User: What is the target, and where is its binding site?

Advisor: It is a DUF1659 domain-containing protein from Salisediminibacterium, possibly just one domain of it. The site covers a helical face and the strands and loops beside it.

User: Here is the target: MADMTNTRLSLTFYDGEDEFGQAVSSVRHFNNVDTGASNAALANVAQAIAGLQTRPLIDLNRNNTYQLEQ

And the starting nanobody: QVQLVESGGGLVQAGDSLRLSCAASGRTFSDDNMGWFRQALGKEREFVAVILAVISETYYTDSVKGRFTISRDNAKNTVYLQMNSLKPEDTAVYYCARGFRIYYSGGRHTAYSKYWGQGTQVTVSS

A model of the two together, with the target as the first chain:
């Protein structure tokens, strides 16, 4: 059984458009995420962060790192 | 089924500190975002502080930044609000909330929750 050693949560926000009309976005990463957290709990966290600031949330990603060998 | 019990309110003087507690019952506390909200007489309930589940992030309304600190103890199913340098404008009933949703629309925050506590009164005299 592989051990999950790290979880990163990444939120992508829409920041408007540049001078050429292309979408500008930014990503916030959270690296100290409880690896046991459910996807539902992480979605609720992302909703709360989005609701506490003005930029629209346009993407949400979870990245898990597993150690395959002891 | 879920109960939230606030405590720690009272009558204090401007500049004093208070520590509010909110004990949650019934189910796994650690997966829920927790928050403190307050309602002054004749006003709408407003967000004060939020502590997020599963990550170490806290957020505060501007008027309390640097004075209030939210914290949680998952082993005790309890959230706290340490309120320092209290001002008369902090006078309100303080409510604990669990599993709430916050929406930002039209330049305003709107918060909805299925589970609110009964509230604890904080009165700050000048």
């Amino acid at each position: 059984m592989a051990d999950m050693t790290n979880t990163r949560l990444s939120l992508t926000f829409y920041d408007g458009e540049d001078e050429f009309g292309q979408a500008v976005s930014s990503v916030r990463h959270f690296n100290n995420v409880d690896t046991g957290a459910s996807n539902a709990a992480l979605a609720n966290v992302a909703q709360a962060i989005a609701g506490l600031q003005t930029r629209p949330l346009i993407d949400l990603n979870r990245n898990n790192t597993y150690q395959l060998e002891q | 089924q879920v109960q939230l019990v606030e405590s720690g309110g009272g009558l204090v003087q401007a500049g004093d500190s208070l520590r509010l507690s909110c004990a949650a019952s019934g189910r796994t506390f650690s997966d829920d975002n927790m928050g403190w909200f307050r309602q002054a007489l004749g006003k709408e309930r407003e967000f004060v502080a939020v502590i997020l589940a599963v990550i170490s992030e806290t957020y505060y309304t501007d008027s309390v930044k640097g004075r209030f600190t939210i914290s949680r103890d998952n082993a005790k199913n309890t959230v706290y609000l340490q309120m320092n340098s209290l001002k008369p404008e902090d006078t309100a009933v303080y409510y604990c909330a669990r599993g709430f949703r916050i929406y930002y629309s039209g330049g305003r925050h709107t918060a909805y929750s299925k589970y609110w506590g009964q509230g604890t009164q904080v009165t700050v005299s000048s």

How do they meet?

Advisor: All structures and binding outcomes here are computed, not measured, and numbering is sequential along each chain, without an antibody scheme. The binder's CDR2 lies against the target's Phe30, Val45, Ile49 and Leu52. CDR1 reaches target Asn44, and CDR3 sits by target Gly51 and Thr54.

User: Would swapping N33F, L52F and T110I into the binder mature its affinity?

Advisor: Yes, predicted affinity rises greatly. Binder Asn33 hydrogen-bonds to the backbone of target Asn44, whereas Phe33 rests against that residue, Val45 and Ala48. Binder Phe52 keeps the leucine's contacts with target Val45 and Ile49 and adds Ala48 and Leu52. Position 110 makes no lasting contact either way. The rings probably cover the nonpolar helix better, though their separate contributions are unknown. This becomes the best design so far.

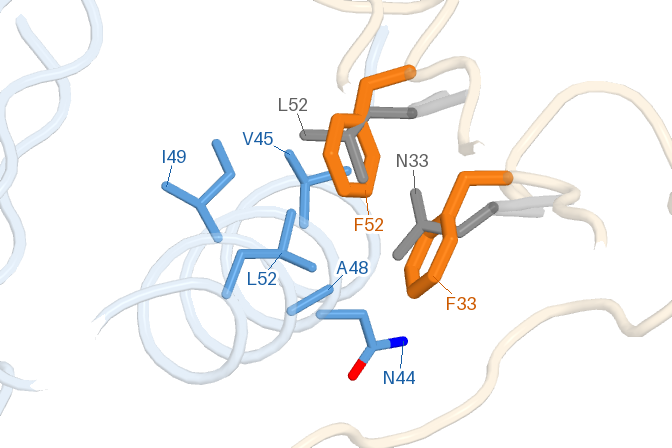
L52F and N33F beside target Asn44, Val45, Ala48, Ile49 and Leu52, with old side chains gray, new ones orange and target residues blue. Each close-up shows one of several predicted models, with close polar atoms joined by dashes; the text goes by what most predictions agree on, which may be fewer bonds.

User: Does the F33Y, Y103F, Y104A mutant improve on the best design so far?

Advisor: No, predicted binding is on a par, so it is not kept. Binder Tyr33 touches the same residues as Phe33, suggesting room for a hydroxyl, and position 103 still only grazes target Gly51. Binder Ala104 trades the tyrosine's contact with target Thr54 for one with Gln53 and a backbone hydrogen bond to Gly51.

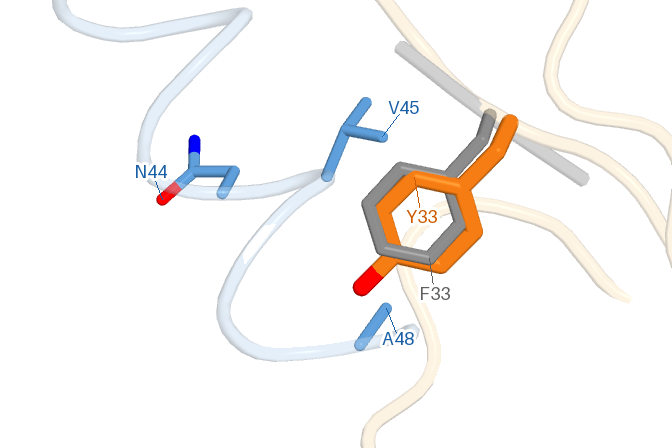
F33Y beside target Asn44, Val45 and Ala48.

User: Does a mutant with F52L and R101T bind more tightly or more loosely?

Advisor: Far more loosely, by prediction, and it has no reliable bound structure. Binder Arg101 has no stable target contact to lose, so the likelier cause is removing the Phe52 ring from the target's helix.

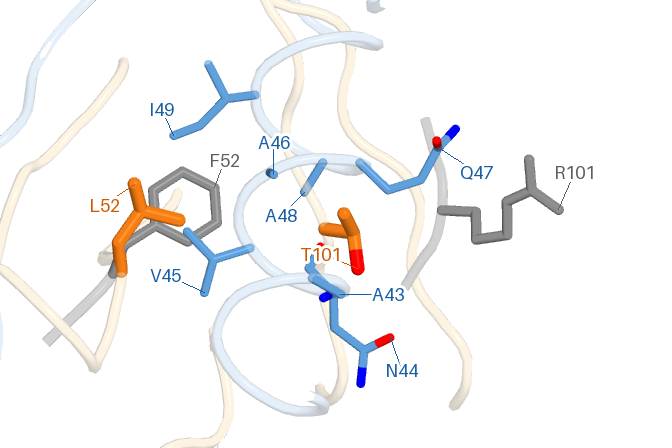
F52L and R101T overlaid on the earlier design's pose, near target Ala43 through Ile49.

User: If I introduce F33M, S56F and Y59V, does binding go down?

Advisor: Yes, predicted binding drops sharply. Binder Met33 retains target Ala48 but loses Asn44 and Val45. Binder Phe56, like the serine, hydrogen-bonds to the backbone of target Asn32, and Val59 still meets target Leu52. Thinner coverage of the helix may be responsible.

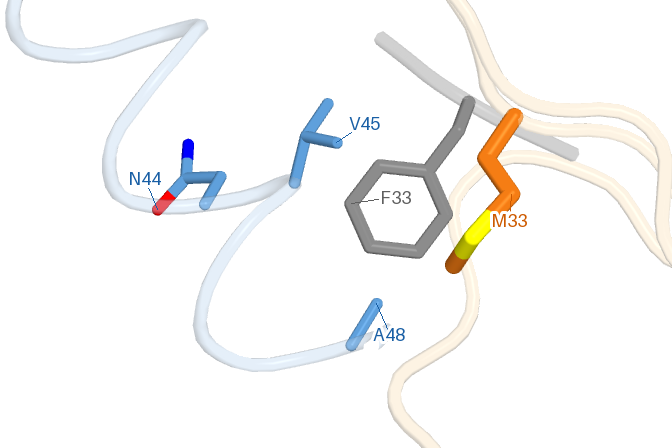
F33M beside target Asn44, Val45 and Ala48.

User: Could Y59P, I102H and Y104G boost binding?

Advisor: No, they likely reduce it greatly, and no convincing complex emerges. Binder Tyr59 and Ile102 both lean on target Leu52, and Tyr104 on Thr54. Proline restricts the backbone, histidine is more polar and glycine has no side chain, so any could undermine that region.

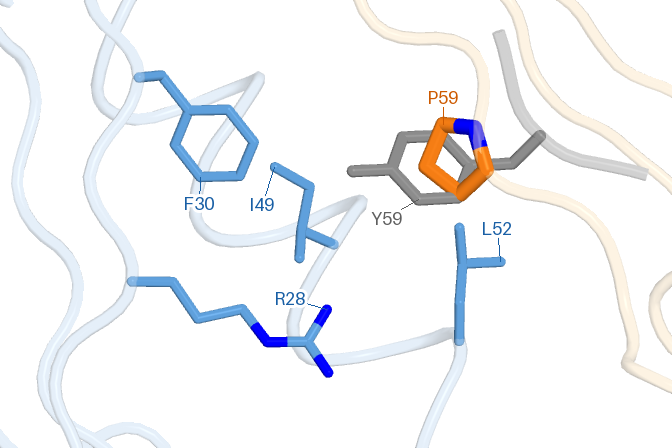
Y59P with target Arg28, Phe30, Ile49 and Leu52.

User: Do Y59V, I102V and Y104N strengthen the binder's hold?

Advisor: No, modelled binding gets much weaker, and the placement is uncertain. All three binder side chains shrink, which may leave target Gly51, Leu52 and Thr54 poorly covered.

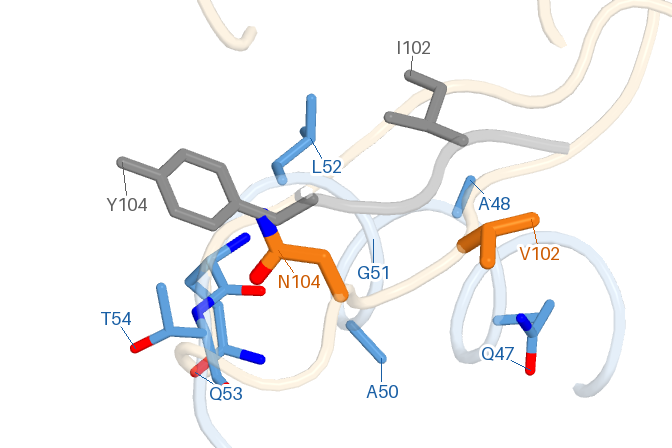
I102V and Y104N overlaid on the earlier design's pose, near target Gly51, Leu52 and Thr54.

User: Would F33M with Y103L count as affinity maturation?

Advisor: No, predicted affinity erodes badly. Binder Met33 again holds only target Ala48, while Leu103 skims Gly51 as the tyrosine does. Binder Tyr59 gains target Ile49, but Phe52 loses target Leu52 and Ser56 loses its hydrogen bond to target Asn32. A flexible methionine may fit the helix less well than a flat ring.

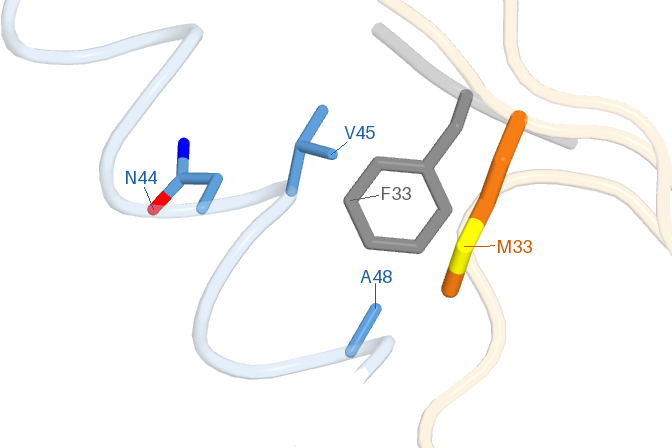
F33M against target Asn44, Val45 and Ala48.

User: Is binding improved with F33Y, F52T and I55K?

Advisor: No, it is predicted to decline steeply, with no dependable structure. Binder Tyr33 appears tolerated earlier, which points toward the other swaps. Thr52 is much smaller than the ring it replaces, and Lys55 brings a charge where isoleucine nestles among the target's nonpolar Phe30, Val33 and Val45.

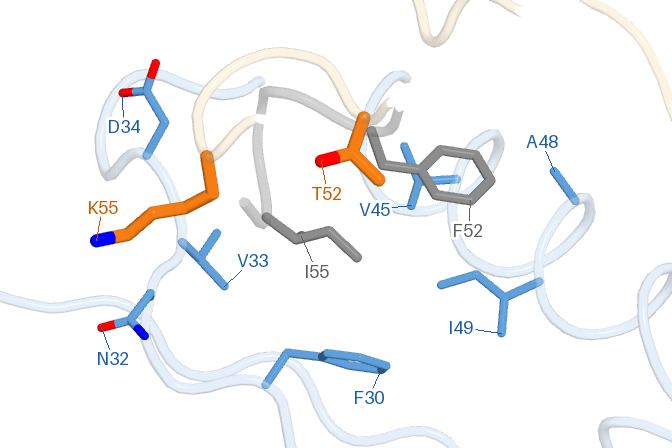
I55K and F52T overlaid on the earlier design's pose, near target Phe30, Val33, Val45 and Ile49.

User: Is the F33Y, F100Y, I102R mutant tighter or looser?

Advisor: Much looser in the prediction, which finds no settled arrangement. Binder Phe100 only brushes target Ala48, but Ile102 sits against Gly51 and Leu52. A long, charged arginine plausibly suits that spot poorly, although the added hydroxyls could contribute.

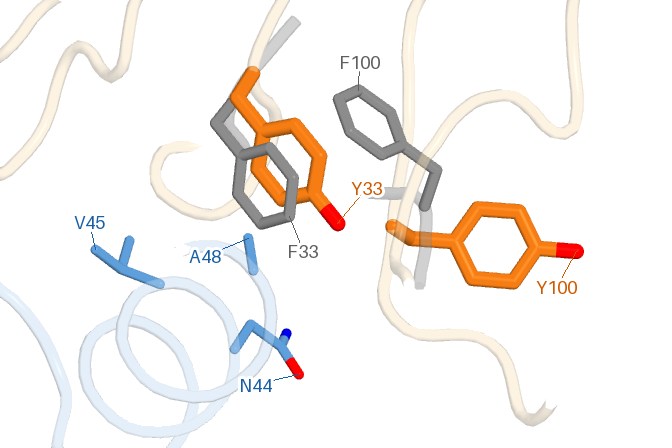
F33Y and F100Y near target Asn44, Val45 and Ala48.

User: Does binding fall if I add E57P, R101P and Y104F?

Advisor: Yes, computed binding falls a long way, leaving no trustworthy pose. Binder Glu57 forms a salt bridge with target Arg28 and touches Phe30. Proline cannot supply that charge, and prolines at 57 and 101 may distort the binder's loops. Phe104 merely drops a hydroxyl from the ring beside target Thr54.

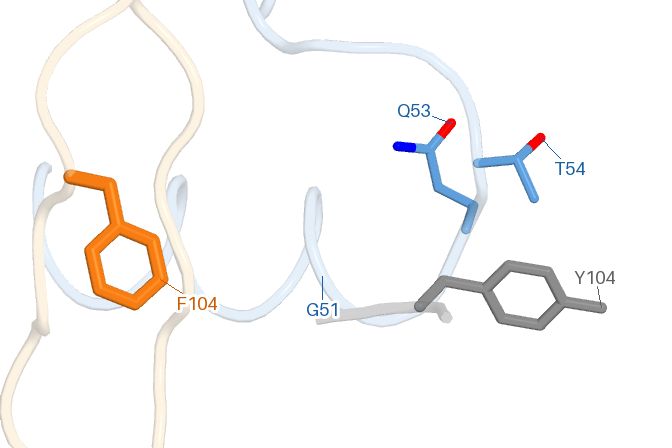
Y104F overlaid on the earlier design's pose, near target Gly51, Gln53 and Thr54.

User: Might F52L and I102L boost binding?

Advisor: No, a large reduction is expected. Binder Leu102 keeps the isoleucine's contacts, but leucine at binder position 52 reaches only target Ile49, giving up Val45, Ala48 and Leu52. Binder Phe33 also loses target Val45, and the links to target Asn32 and Arg28 disappear. The Phe52 ring may help seat its neighbours.

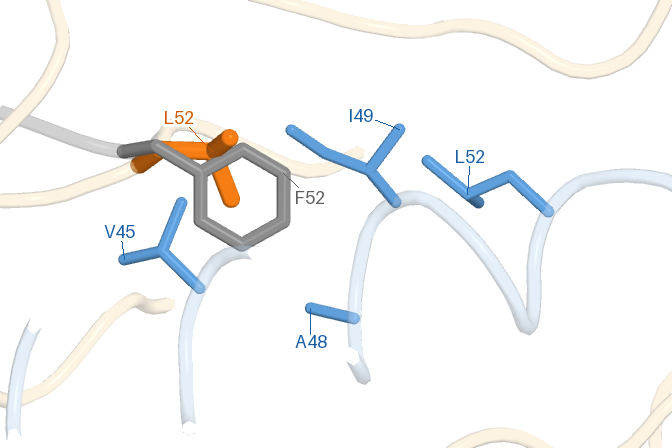
F52L beside target Val45, Ala48, Ile49 and Leu52.

User: Do I55Y, Y59F and F100E give a stronger grip?

Advisor: No, the predicted grip is far weaker, and the binder cannot be placed reliably. Binder Tyr55 may be too bulky for isoleucine's place by target Phe30, Val33 and Val45, while Glu100 puts a charge near target Ala48. Phe59 preserves the ring that meets target Leu52, making it a less obvious cause.

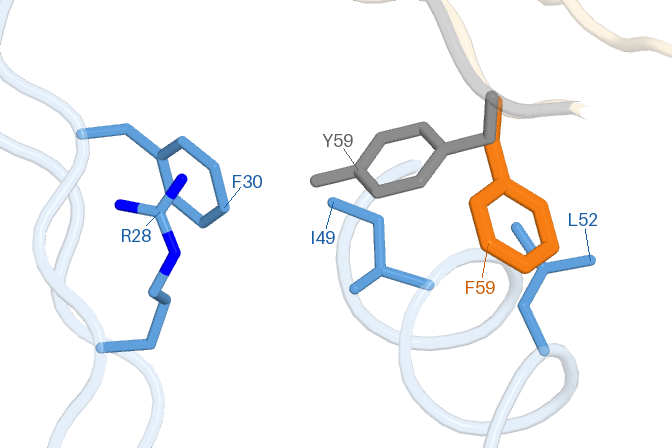
Y59F overlaid on the earlier design's pose, near target Arg28, Phe30, Ile49 and Leu52.

User: Would D31E and S56N be affinity-maturing swaps?

Advisor: Yes, predicted affinity improves. Binder Glu31 keeps the aspartate's contact with target Ala41 and adds a hydrogen bond to Ser38. Binder Asn56 loses the serine's hydrogen bond and only grazes target Asn32, so glutamate's longer reach is the likelier benefit. Both swaps join the best design so far.

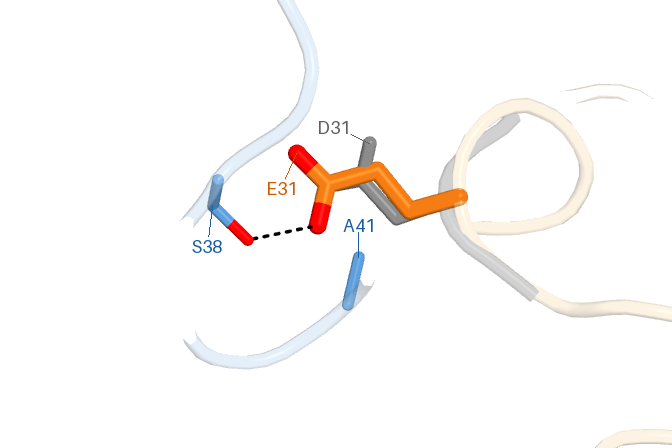
D31E beside target Ser38 and Ala41.

User: Against that design, do F52L, I102L and Y104M improve binding?

Advisor: No, modelled binding declines. Leucine at binder position 52 holds target Val45 and Ile49 but loses Ala48 and Leu52, while Leu102 preserves the old contacts. Binder Met104 lacks the tyrosine's backbone hydrogen bond to target Gly51, though it touches Leu52 and Gln53 as well as Thr54. Those additions apparently fail to offset the losses.

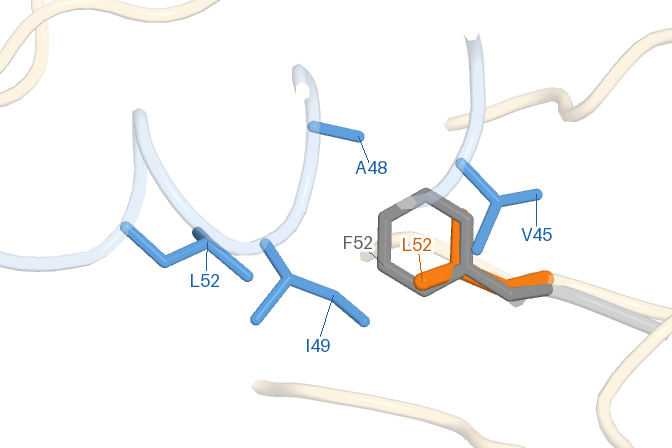
F52L against target Val45, Ala48, Ile49 and Leu52.

User: Do E31L, Y59S and F100L tighten or loosen binding?

Advisor: They are predicted to loosen it greatly, with no credible complex. Binder Leu31 cannot make glutamate's side-chain hydrogen bond to target Ser38, Ser59 offers target Leu52 less surface, and Leu100 removes a ring near target Ala48. These effects cannot be separated.

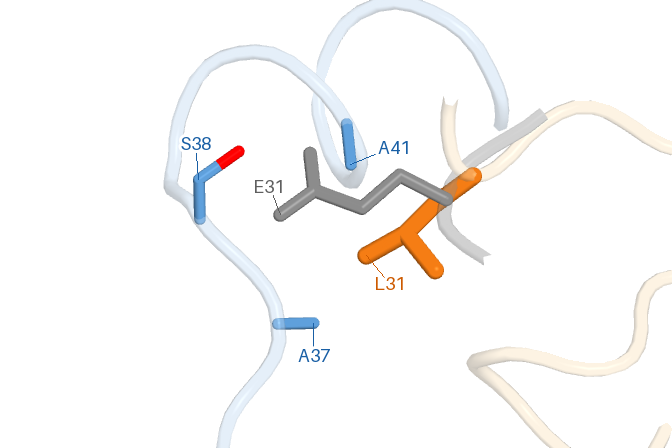
E31L near target Ala37, Ser38 and Ala41.

User: If I introduce V54I, Y59D and R101T, does binding go down?

Advisor: No, predicted binding goes up. Binder Ile54 keeps valine's backbone hydrogen bond with target Asp34 and its contact with Ala37, and also reaches Ala41, Leu42 and Val45. Its extra carbon probably fills nonpolar space there. Binder Asp59 still touches target Leu52, so tyrosine is not essential at that position, and 101 remains without a lasting contact. This mutant becomes the best design so far.

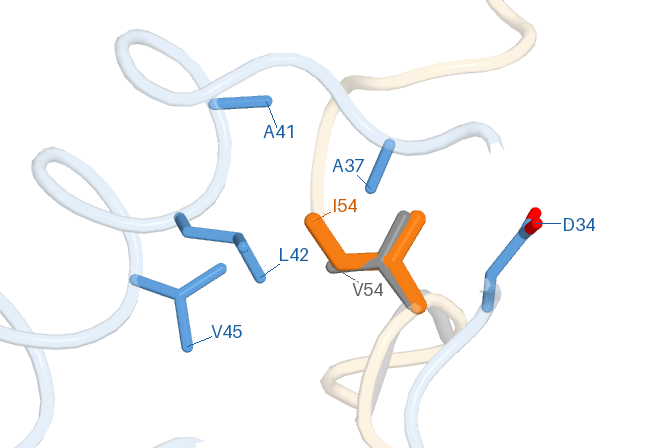
V54I beside target Asp34, Ala37, Ala41, Leu42 and Val45.

User: Could F33M and F100I raise affinity?

Advisor: No, they likely lower it substantially. Here binder Met33 keeps target Asn44, Val45 and Ala48, position 100 has no stable contact before or after, and binder Tyr104 and His109 even gain contacts. The contacts do not explain this result.

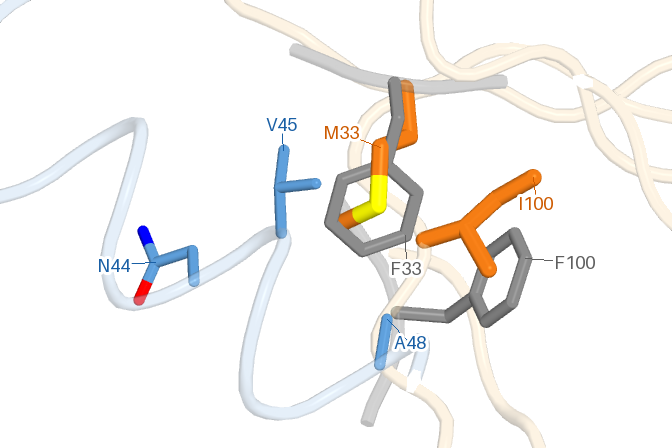
F33M and F100I near target Asn44, Val45 and Ala48.

User: Do F52D, N56T and E57L strengthen binding?

Advisor: No, predicted binding is much weaker and the pose is unresolved. Binder Asp52 would put a charge where the ring covers the target's nonpolar helix, and Leu57 cannot form the salt bridge with target Arg28. Either seems costlier than changing binder Asn56, which rests on target Asn32.

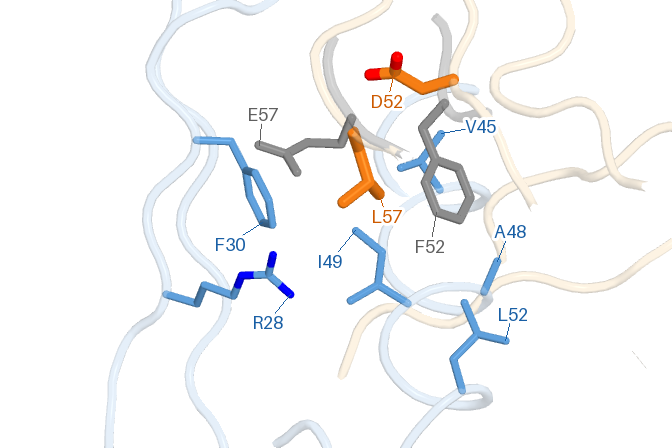
F52D and E57L overlaid on the earlier design's pose, near target Arg28, Phe30, Val45, Ile49 and Leu52.

User: Would F52Y, Y103L and H109E mature affinity?

Advisor: No, computed affinity erodes severely. Binder Tyr52 keeps target Val45, Ala48 and Ile49 but loses Leu52. Binder His109 lies against target Leu52 and hydrogen-bonds to its backbone, whereas Glu109 hardly reaches it. Binder Leu103 drifts from target Gly51, Tyr104 loses its hydrogen bond there, and Ile102 loses target Ala48. The hold on this end of the helix appears to loosen broadly.

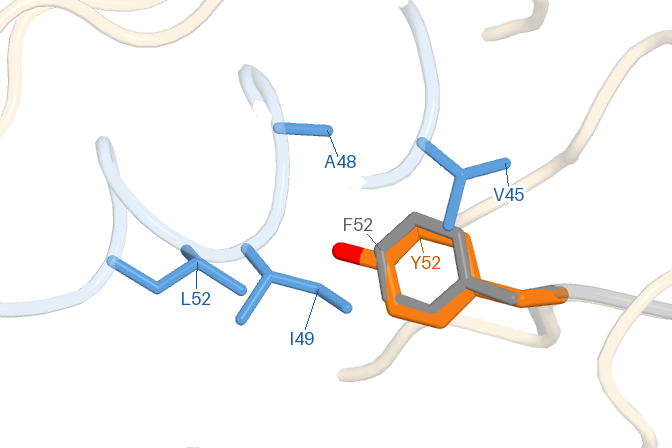
F52Y beside target Val45, Ala48, Ile49 and Leu52.

User: Which design is best overall?

Advisor: The one combining D31E, N33F, L52F, V54I, S56N, Y59D, R101T and T110I. It is predicted to bind far better than the start, with a confidently modelled interface.

Its sequence is: QVQLVESGGGLVQAGDSLRLSCAASGRTFSEDFMGWFRQALGKEREFVAVIFAIINETDYTDSVKGRFTISRDNAKNTVYLQMNSLKPEDTAVYYCARGFTIYYSGGRHIAYSKYWGQGTQVTVSS

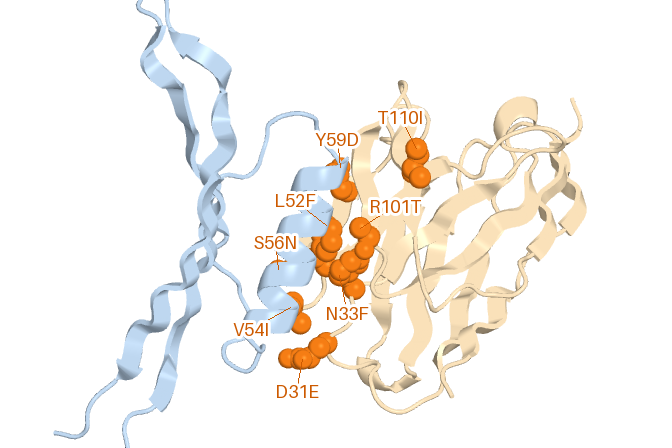
The whole final complex, with the target pale blue, the binder pale orange and side chains that differ from the start as orange spheres.

User: What does this target want from a binder?

Advisor: The predictions favor nonpolar coverage of its helix, though every mutant combines swaps, so individual roles are inferred. Binder Phe33 and Phe52 span target Asn44, Val45, Ala48, Ile49 and Leu52. Tyrosine seems acceptable at 33, but every replacement of Phe52 occurs in a poorer design. Branched nonpolar side chains suit the flanks, with binder Ile54 by target Ala37 and Leu42, Ile55 by Phe30 and Val33, and Ile102 by Gly51 and Leu52.

At the rim, they favor polar partners: binder Glu31 for target Ser38, Glu57 for Arg28 and His109 for the Leu52 backbone. Binder positions 59, 101 and 104 accept some change. The predictions argue against methionine at 33, smaller or polar side chains at 52, charges at 55 or 102, and prolines in the binding loops. They also favor keeping binder Phe100, since every mutant replacing it fares badly despite how little it touches the target.